# Antibody Fv variants against an Amycolatopsis DUF2188 protein

The target is a DUF2188 domain-containing protein from Amycolatopsis: MAEGDVQTFYSERDGKWKNQVEGRKRASSTSDTKAEAQQAGRELAKNRGVTHVVRKKDGEIAETHDYS

The starting Fv, numbered sequentially along each chain, is: VH: QVQLQESGPGLVKPSETLSLTCAVSGHSISSGYYWGWIRQPPGRGLEWIGSIFSSGTTYTNPSLKSRATISVDTSKNQFSLKLNSVTAADTAVYYCARLNVVDSSGYYWGQGTLVTVSS VL: DIQLTQSPSFLSASVGDRVTIICRASQGDDYYLAWYQQKPGKAPKLLIYADDFLKSGVPSRFSGSGSGTEFTLTISSLQPEDFATYYCQQANIRGSTFGQGTKVEIK

Folding the sequences together gives this model.
């Protein structure tokens, strides 16, 4: 995983699933469900030509998809 | 429950290389976190040295980039720091840490190990 | 490039006092702020991360606030175990910087 990759994760702070470009603070999108966030994150990573990392609620990586 | 333990020589001579290893237990180094090194000279503040991901991707404090090398050994669940050409200014407590990867700002720290640079 | 300045560097306070520590950053975008407590001979202990989010298990008398370039750690009623040095940290994937520390001593 590197700067510019997209990660889908659960924010304990905000109680929402988020998509974030690694190296940026502001989330690219937020969603109430993992499924919605994961789909939006996939499209963002495809459009950027980068890796999409999907994390479990505990922060560990569950899935990694390379769209480069 | 993640635990981090620093190890290495407590005394290093000037001009030599400082070499430290962090053993990670209770958690896989490949679980998707960044792993970091921080130091604190006696009676002074904290200085970030660098971080590494299990893939080998690293980030290093620009002030130390010419001398510091961070590496990872996933088979041993360990990561390491080498700091070349040390002087007395490199005397410090060295901490290894796991970086919080989401909403990224906090570290989970090892206990620290004092390294003294002296003749 | 990123610099953190804490105010004050030293303060003397009594049990029960409200304590406020300020952390000022040279840049705010794309960086998260954390607060740590450190006692002599111990590693720093995380209190607050993600700018203002209280870490689980930390007493509720600790709170963080602020955004952008100015952040505040508040202890609403100082306890005997709170006498320590406090550090702010600004971090992202590219790097990390710590404030110089604030030593809180008993009056």
């Amino acid at each position: 995983m590197a700067e510019g990759d997209v990660q889908t994760f659960y924010s304990e702070r905000d109680g929402k699933w988020k998509n974030q470009v690694e190296g940026r603070k502001r989330a690219s999108s937020t969603s109430d469900t993992k499924a919605e966030a994961q789909q939006a994150g996939r499209e963002l990573a495809k459009n950027r030509g980068v890796t999409h990392v999907v994390r479990k609620k505990d922060g560990e990586i569950a899935e990694t998809h390379d769209y480069s | 429950q993640v635990q981090l333990q620093e190890s290495g020589p407590g005394l290093v001579k000037p001009s030599e290389t400082l070499s430290l290893t962090c053993a990670v237990s209770g958690h896989s180094i490949s679980s998707g976190y960044y792993w970091g090194w921080i130091r604190q000279p006696p009676g002074r503040g904290l200085e970030w040295i660098g971080s590494i991901f299990s893939s080998g991707t690293t980030y290093t404090n620009p002030s130390l980039k010419s001398r510091a090398t961070i590496s990872v050994d996933t088979s041993k669940n360990q990561f390491s720091l080498k700091l070349n050409s040390v002087t007395a200014a490199d005397t410090a407590v060295y901490y290894c840490a796991r970086l919080n990867v989401v909403d990224s700002s906090g570290y989970y720290w090892g206990q620290g190990t004092l390294v003294t640079v002296s003749s | 490039d990123i610099q953190l300045t804490q105010s004050p560097s030293f303060l003397s306070a009594s049990v029960g006092d409200r304590v406020t520590i300020i952390c000022r950053a040279s840049q705010g975008d794309d960086y998260y702020l954390a607060w740590y407590q450190q006692k002599p001979g111990k590693a720093p202990k995380l209190l607050i991360y993600a700018d203002d989010f209280l870490k689980s298990g930390v007493p509720s008398r600790f709170s963080g606030s602020g955004s952008g370039t100015e952040f505040t750690l508040t202890i609403s009623s100082l306890q005997p175990e709170d006498f320590a040095t406090y550090y702010c940290q600004q971090a992202n994937i590219r790097g990390s910087t710590f404030g110089q520390g604030t030593k809180v001593e008993i009056k």

All structures and binding changes described here are computed predictions, not laboratory measurements.

1. Owing to heavy p.Asp103Leu / light p.Tyr32Arg, the modelled complex weakens greatly. In the starting design, heavy Asp103 in CDR-H3 hydrogen bonds to target Ser11, while light Tyr32 in CDR-L1 lies against target Lys25 and hydrogen bonds to its backbone and to target Gln20. The variant cannot be placed reliably, so its contacts are unknown. An arginine near target Arg24 and Lys25 may be repelled, but either mutation could be responsible.

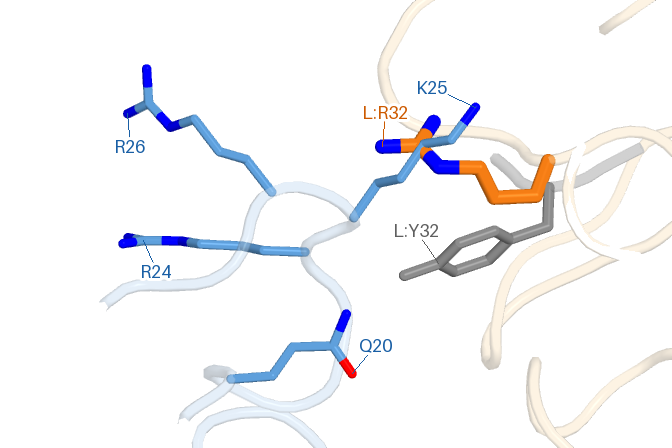
Light p.Tyr32Arg laid onto the earlier pose near target Gln20, Arg24, Lys25 and Arg26, with the old side chain gray, the new one orange and target residues blue. The close-ups each come from a single predicted structure, whose polar contacts are dashed; a bond that most other predictions lack is treated as absent in the text.

2. The next entry, light p.Tyr32Trp, is a predicted improvement on the starting design. Tryptophan gives up both of the tyrosine's hydrogen bonds and keeps the packing against target Lys25. A broader ring probably covers the lysine's aliphatic stem better, suggesting that surface matters more here than those bonds. This variant becomes the working design.

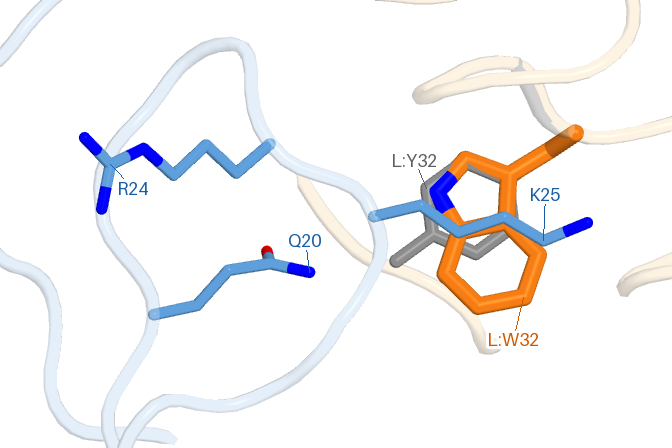
Light p.Tyr32Trp beside target Gln20, Arg24 and Lys25.

3. With light p.Phe53Leu under evaluation, the result is a much looser predicted binder than the working design. In CDR-L2, phenylalanine rests on both Glu12 and Arg13 of a target loop, whereas leucine reaches only Arg13. Heavy Tyr59 also loses its hydrogen bond to the backbone of target Glu3. A wide, flat ring seems better suited to spanning the two long side chains.

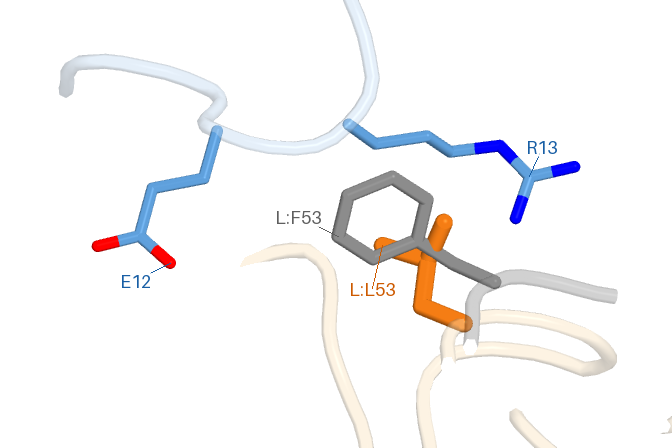
Light p.Phe53Leu beside target Glu12 and Arg13.

4. The predicted affinity of heavy p.Tyr33Phe / p.Tyr107Pro comes out behind the working design. In CDR-H1, heavy Tyr33 hydrogen bonds to the backbone of target Asp58 and touches target Gly59. Phenylalanine, lacking the hydroxyl, instead lies on target Gly59 and Glu60. Heavy His27 gains a hydrogen bond to that glutamate, but light Asp30 loses its hold on target Arg24 and Lys25. Heavy position 107 makes no lasting contact in either form. Proline could strain CDR-H3, though the two effects are not separated.

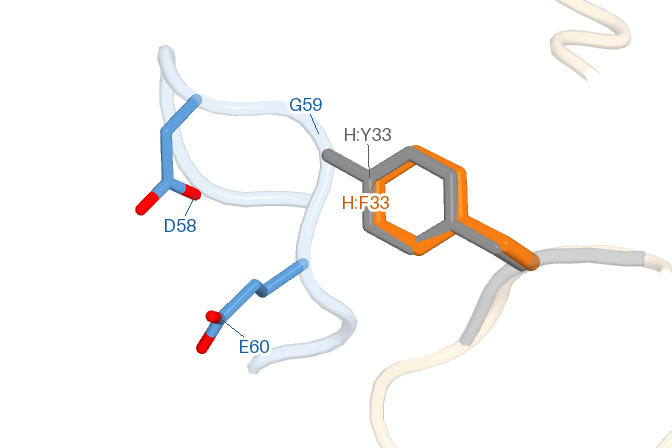
Heavy p.Tyr33Phe beside target Asp58, Gly59 and Glu60.

5. Against the working design, heavy p.Asp103Ser likely loses on binding by a wide margin. Here the aspartate hydrogen bonds to target Ser11 and forms a salt bridge with target Lys18, despite the nearby like charge of target Asp14. Serine holds no stable contact, and the binding pose moves. The carboxylate may help seat CDR-H3 in a way that a short, neutral side chain cannot.

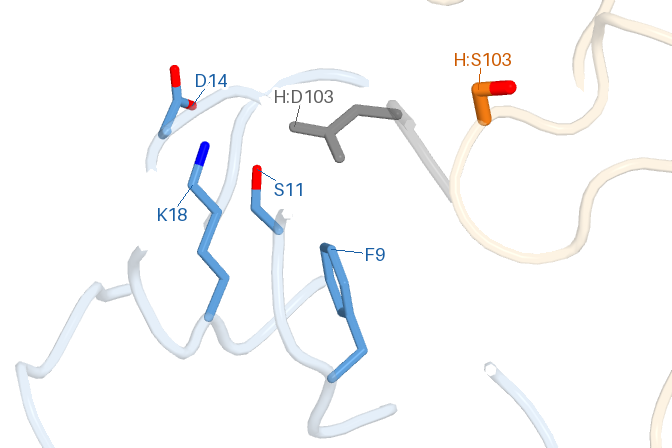
Heavy p.Asp103Ser near target Phe9, Ser11, Asp14 and Lys18.

6. Consider light p.Trp32Tyr / p.Gly95Val, which is expected to worsen binding sharply. The restored tyrosine regains its hydrogen bond to target Gln20 but does not pack on target Lys25, and the bond from heavy Tyr59 to target Glu3 disappears. Light position 95 in CDR-L3 stays clear of the target. The result agrees with design 2, although valine may also restrict a loop conformation that glycine allows.

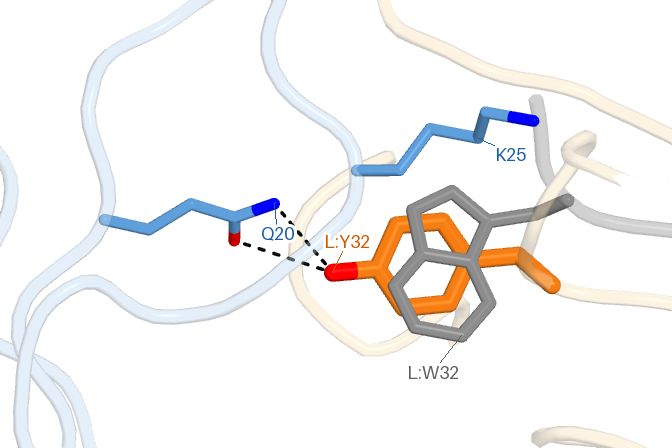
Light p.Trp32Tyr beside target Gln20 and Lys25.

7. With heavy p.Val102Leu / light p.Phe53His, the predicted complex becomes far weaker. Leucine in CDR-H3 extends the valine's contact with target Phe9 to target Gln7. Histidine, like leucine in design 3, keeps target Arg13 but loses Glu12. Heavy Tyr59 and light Asp30 lose contacts too. The smaller ring is a plausible cause, but crowding by the larger aliphatic side chain cannot be excluded.

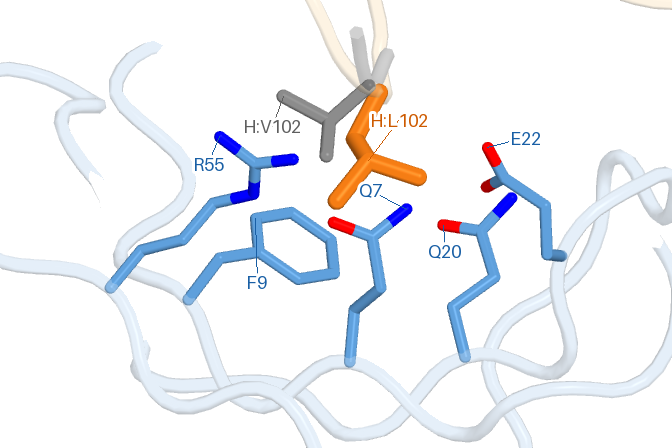
Heavy p.Val102Leu near target Gln7, Phe9, Gln20, Glu22 and Arg55.

8. Heavy p.Tyr59Asn registers as a predicted regression from the working design. The CDR-H2 tyrosine hydrogen bonds to the backbone of target Glu3, which asparagine appears too short to reach. Heavy Tyr34 and light Arg94 also lose contacts with the target's N-terminus, and heavy Ser104 replaces heavy Val102 against target Phe9. New contacts from heavy His27 and light Asp30 evidently do not compensate.

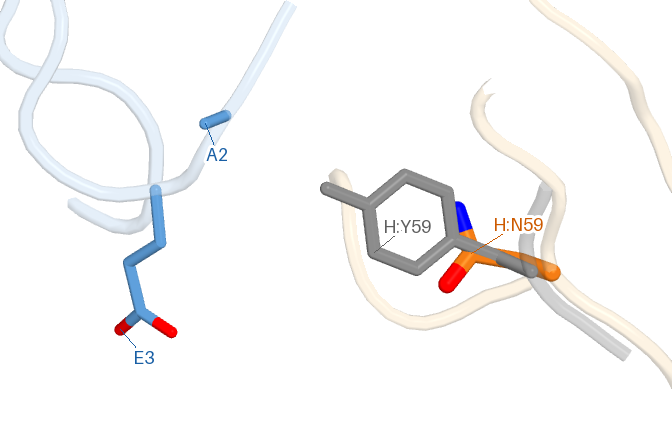
Heavy p.Tyr59Asn near target Ala2 and Glu3.

9. The pair heavy p.Asp103Asn / light p.Ile93Tyr gives a far looser binder in the prediction. Asparagine keeps the aspartate's shape but removes the charge that pairs with target Lys18. Tyrosine adds bulk in CDR-L3, where isoleucine fits against target Ala2, Glu3 and Glu22. No dependable pose emerges, so lost charge and crowding both remain possible explanations.

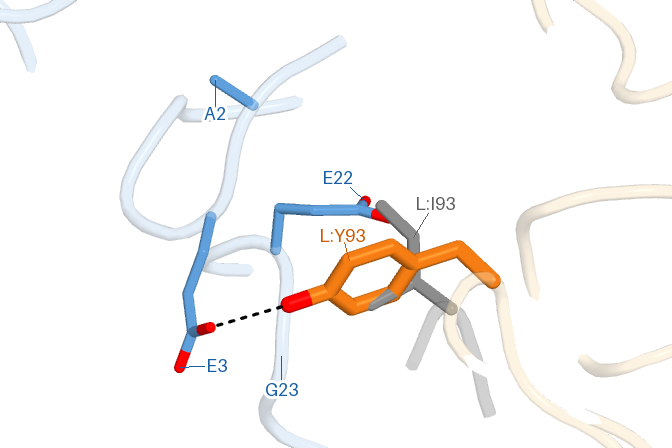
Light p.Ile93Tyr near target Ala2, Glu3, Glu22 and Gly23.

10. Set against the working design, the computed affinity of heavy p.Tyr33Arg falls behind. Arginine preserves the hydrogen bond to the backbone of target Asp58 but gives up the contact with target Gly59, and it forms no salt bridge with this acidic loop. A ring lying over the exposed glycine backbone seems more useful than a complementary charge.

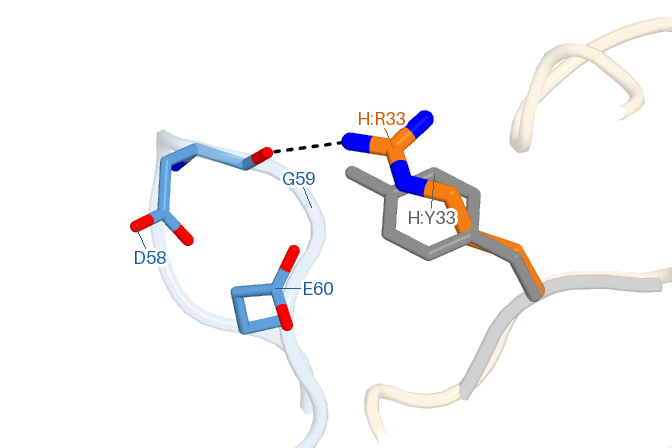
Heavy p.Tyr33Arg beside target Asp58, Gly59 and Glu60.

11. Heavy p.Ser31Ile is predicted to lose heavily to the working design. Both CDR-H1 residues touch target Glu60, but only serine makes the main-chain hydrogen bond with target Ile61. Heavy Tyr59 also lets go of target Glu3, and light Asp30 of target Arg24. A bulky, β-branched side chain probably prevents the two backbones from pairing closely.

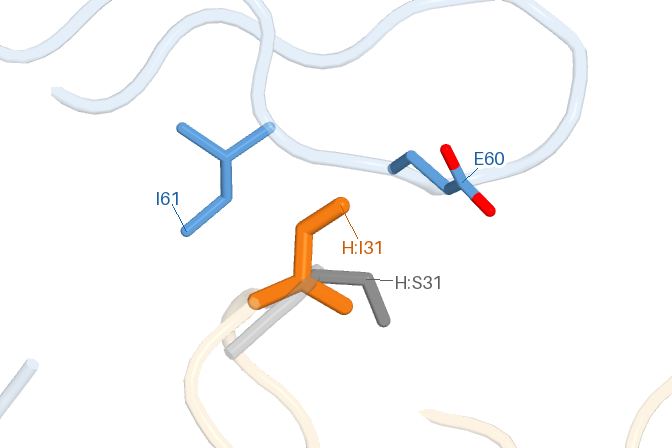
Heavy p.Ser31Ile beside target Glu60 and Ile61.

12. Consider light p.Arg94Ser, which tends to worsen predicted binding. The CDR-L3 arginine lies along target Glu3, forms a salt bridge with it and hydrogen bonds to the backbone of target Gly23. Serine offers only a hydrogen bond to the glutamate. Both length and positive charge appear useful for linking these two target loops.

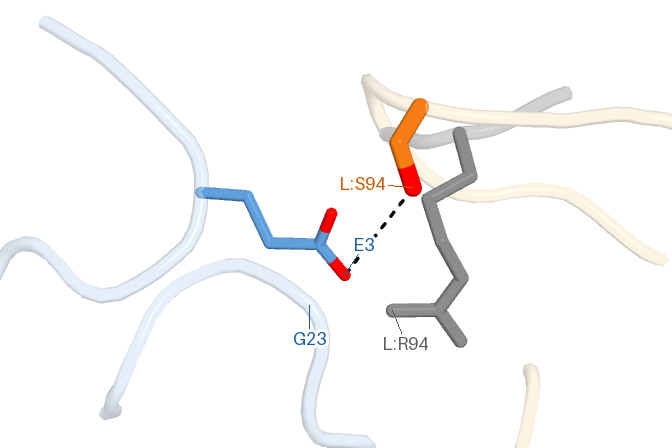
Light p.Arg94Ser near target Glu3 and Gly23.

13. Owing to light p.Asp30Asn, the computed complex weakens markedly. The CDR-L1 aspartate sits against target Arg24 and hydrogen bonds to the backbone of target Lys25, whereas asparagine merely grazes the lysine. Light Arg94 also loses its bond to target Gly23. Since the two side chains are nearly the same size, negative charge is probably what suits this basic loop.

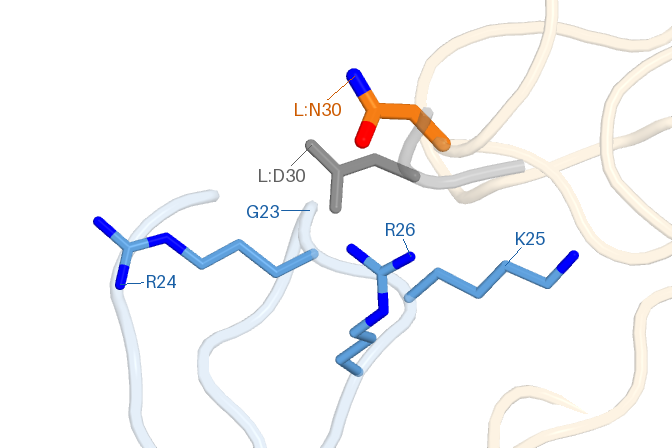
Light p.Asp30Asn near target Gly23, Arg24, Lys25 and Arg26.

14. The entry light p.Tyr31Asn marks a predicted step back from the working design. Its main-chain hydrogen bond to target Lys25 survives, so the direct contact does not explain the result. Light Trp32 gains packing on target Arg13, but heavy Tyr59, light Asp30 and light Arg94 each lose a hydrogen bond to the target backbone. The tyrosine may help position its neighbours.

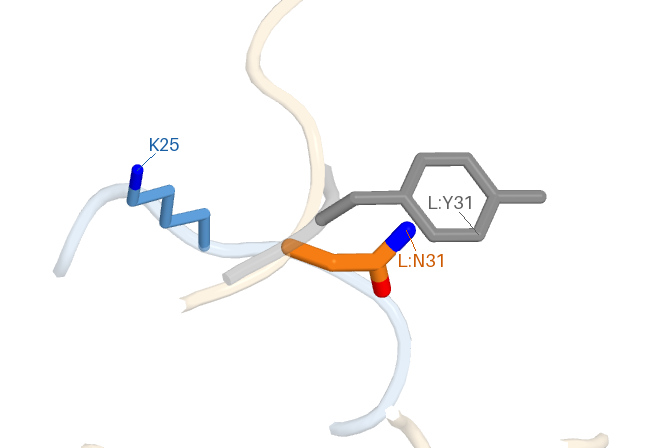
Light p.Tyr31Asn beside target Lys25.

15. Evaluation of heavy p.Tyr33Phe / light p.Ser96Ile yields a much tighter predicted binder than the working design. Phenylalanine again trades the bond to target Asp58 for packing across target Gly59 and Glu60. Light position 96 has no lasting target contact before or after, so isoleucine may act through loop shape. Heavy Val101 now reaches target Gly59 and heavy Val102 reaches target Gln20, while heavy Asp103 releases target Ser11 and Lys18. The contrast with design 4 suggests that the accompanying mutation matters, but neither change here is tested alone. Both enter the working design.

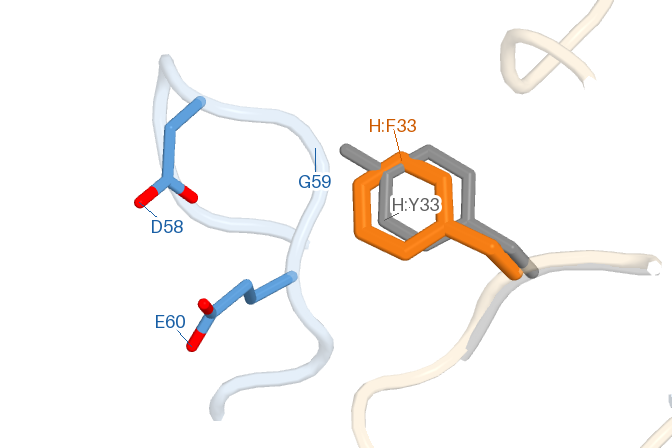
Heavy p.Tyr33Phe beside target Asp58, Gly59 and Glu60.

16. The predicted affinity of light p.Trp32Asp / p.Phe53Gln comes out far behind the new working design. Aspartate exchanges packing on target Lys25 for a salt bridge with target Arg13, and glutamine still touches target Glu12 and Arg13. Light Asp29 and Tyr31 take up contacts with the lysine, and heavy Val101 meets target Phe9. However, heavy Tyr34, heavy Val102 and light Asp30 each lose packing. Added salt bridges seem a poor substitute for aromatic surface, though the loss cannot be divided between the mutations.

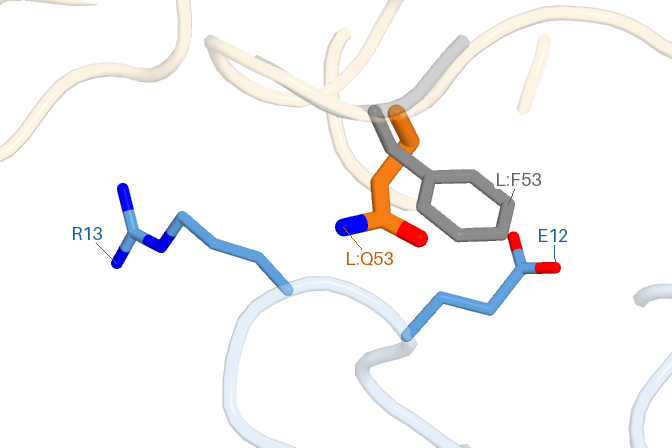
Light p.Phe53Gln beside target Glu12 and Arg13, with the old binder laid onto the new pose.

Design 15 is the best overall, with a confidently modelled interface and far stronger predicted binding than the start. It carries heavy p.Tyr33Phe and light p.Tyr32Trp / p.Ser96Ile.

Its sequence is: VH: QVQLQESGPGLVKPSETLSLTCAVSGHSISSGFYWGWIRQPPGRGLEWIGSIFSSGTTYTNPSLKSRATISVDTSKNQFSLKLNSVTAADTAVYYCARLNVVDSSGYYWGQGTLVTVSS VL: DIQLTQSPSFLSASVGDRVTIICRASQGDDYWLAWYQQKPGKAPKLLIYADDFLKSGVPSRFSGSGSGTEFTLTISSLQPEDFATYYCQQANIRGITFGQGTKVEIK

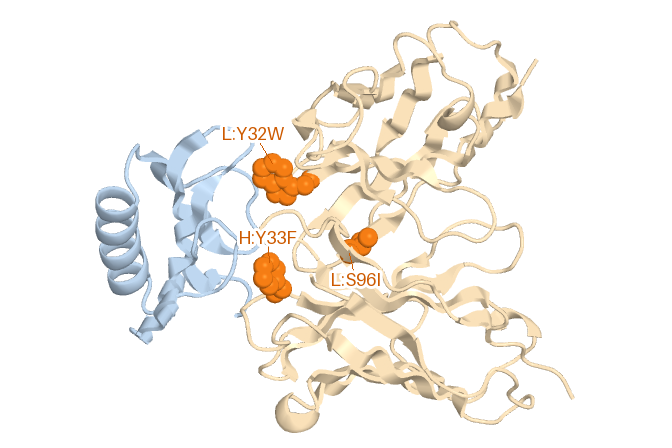
The final complex, with the target pale blue, the binder pale orange and side chains that differ from the start as orange spheres.

The predictions favor aromatic surfaces on this target's loops: light Trp32 against target Lys25, light Phe53 across target Glu12 and Arg13, and a ring at heavy 33 over target Gly59. Phenylalanine at that last position is favored only in company with light Ile96. They also favor complementary charges, with light Asp30 beside target Arg24 and Lys25, and light Arg94 on target Glu3. Light Asp51 and Asp52 pair with target Lys25 and Arg13, respectively, but are never varied. A small residue at heavy 31 suits backbone pairing with target Ile61, while heavy Val101 and Val102 cover the target's strands at Arg55, Phe9 and Gln20.

The predictions disfavor replacing the light-chain rings at 31, 32 and 53 with smaller or more polar side chains, neutralising light Asp30 or Arg94, and adding bulk at heavy 31 or arginine at heavy 33. Heavy Tyr59 and Asp103 also appear worth keeping: neither holds a steady target contact in the final model, yet every design that replaces them is predicted to bind less well.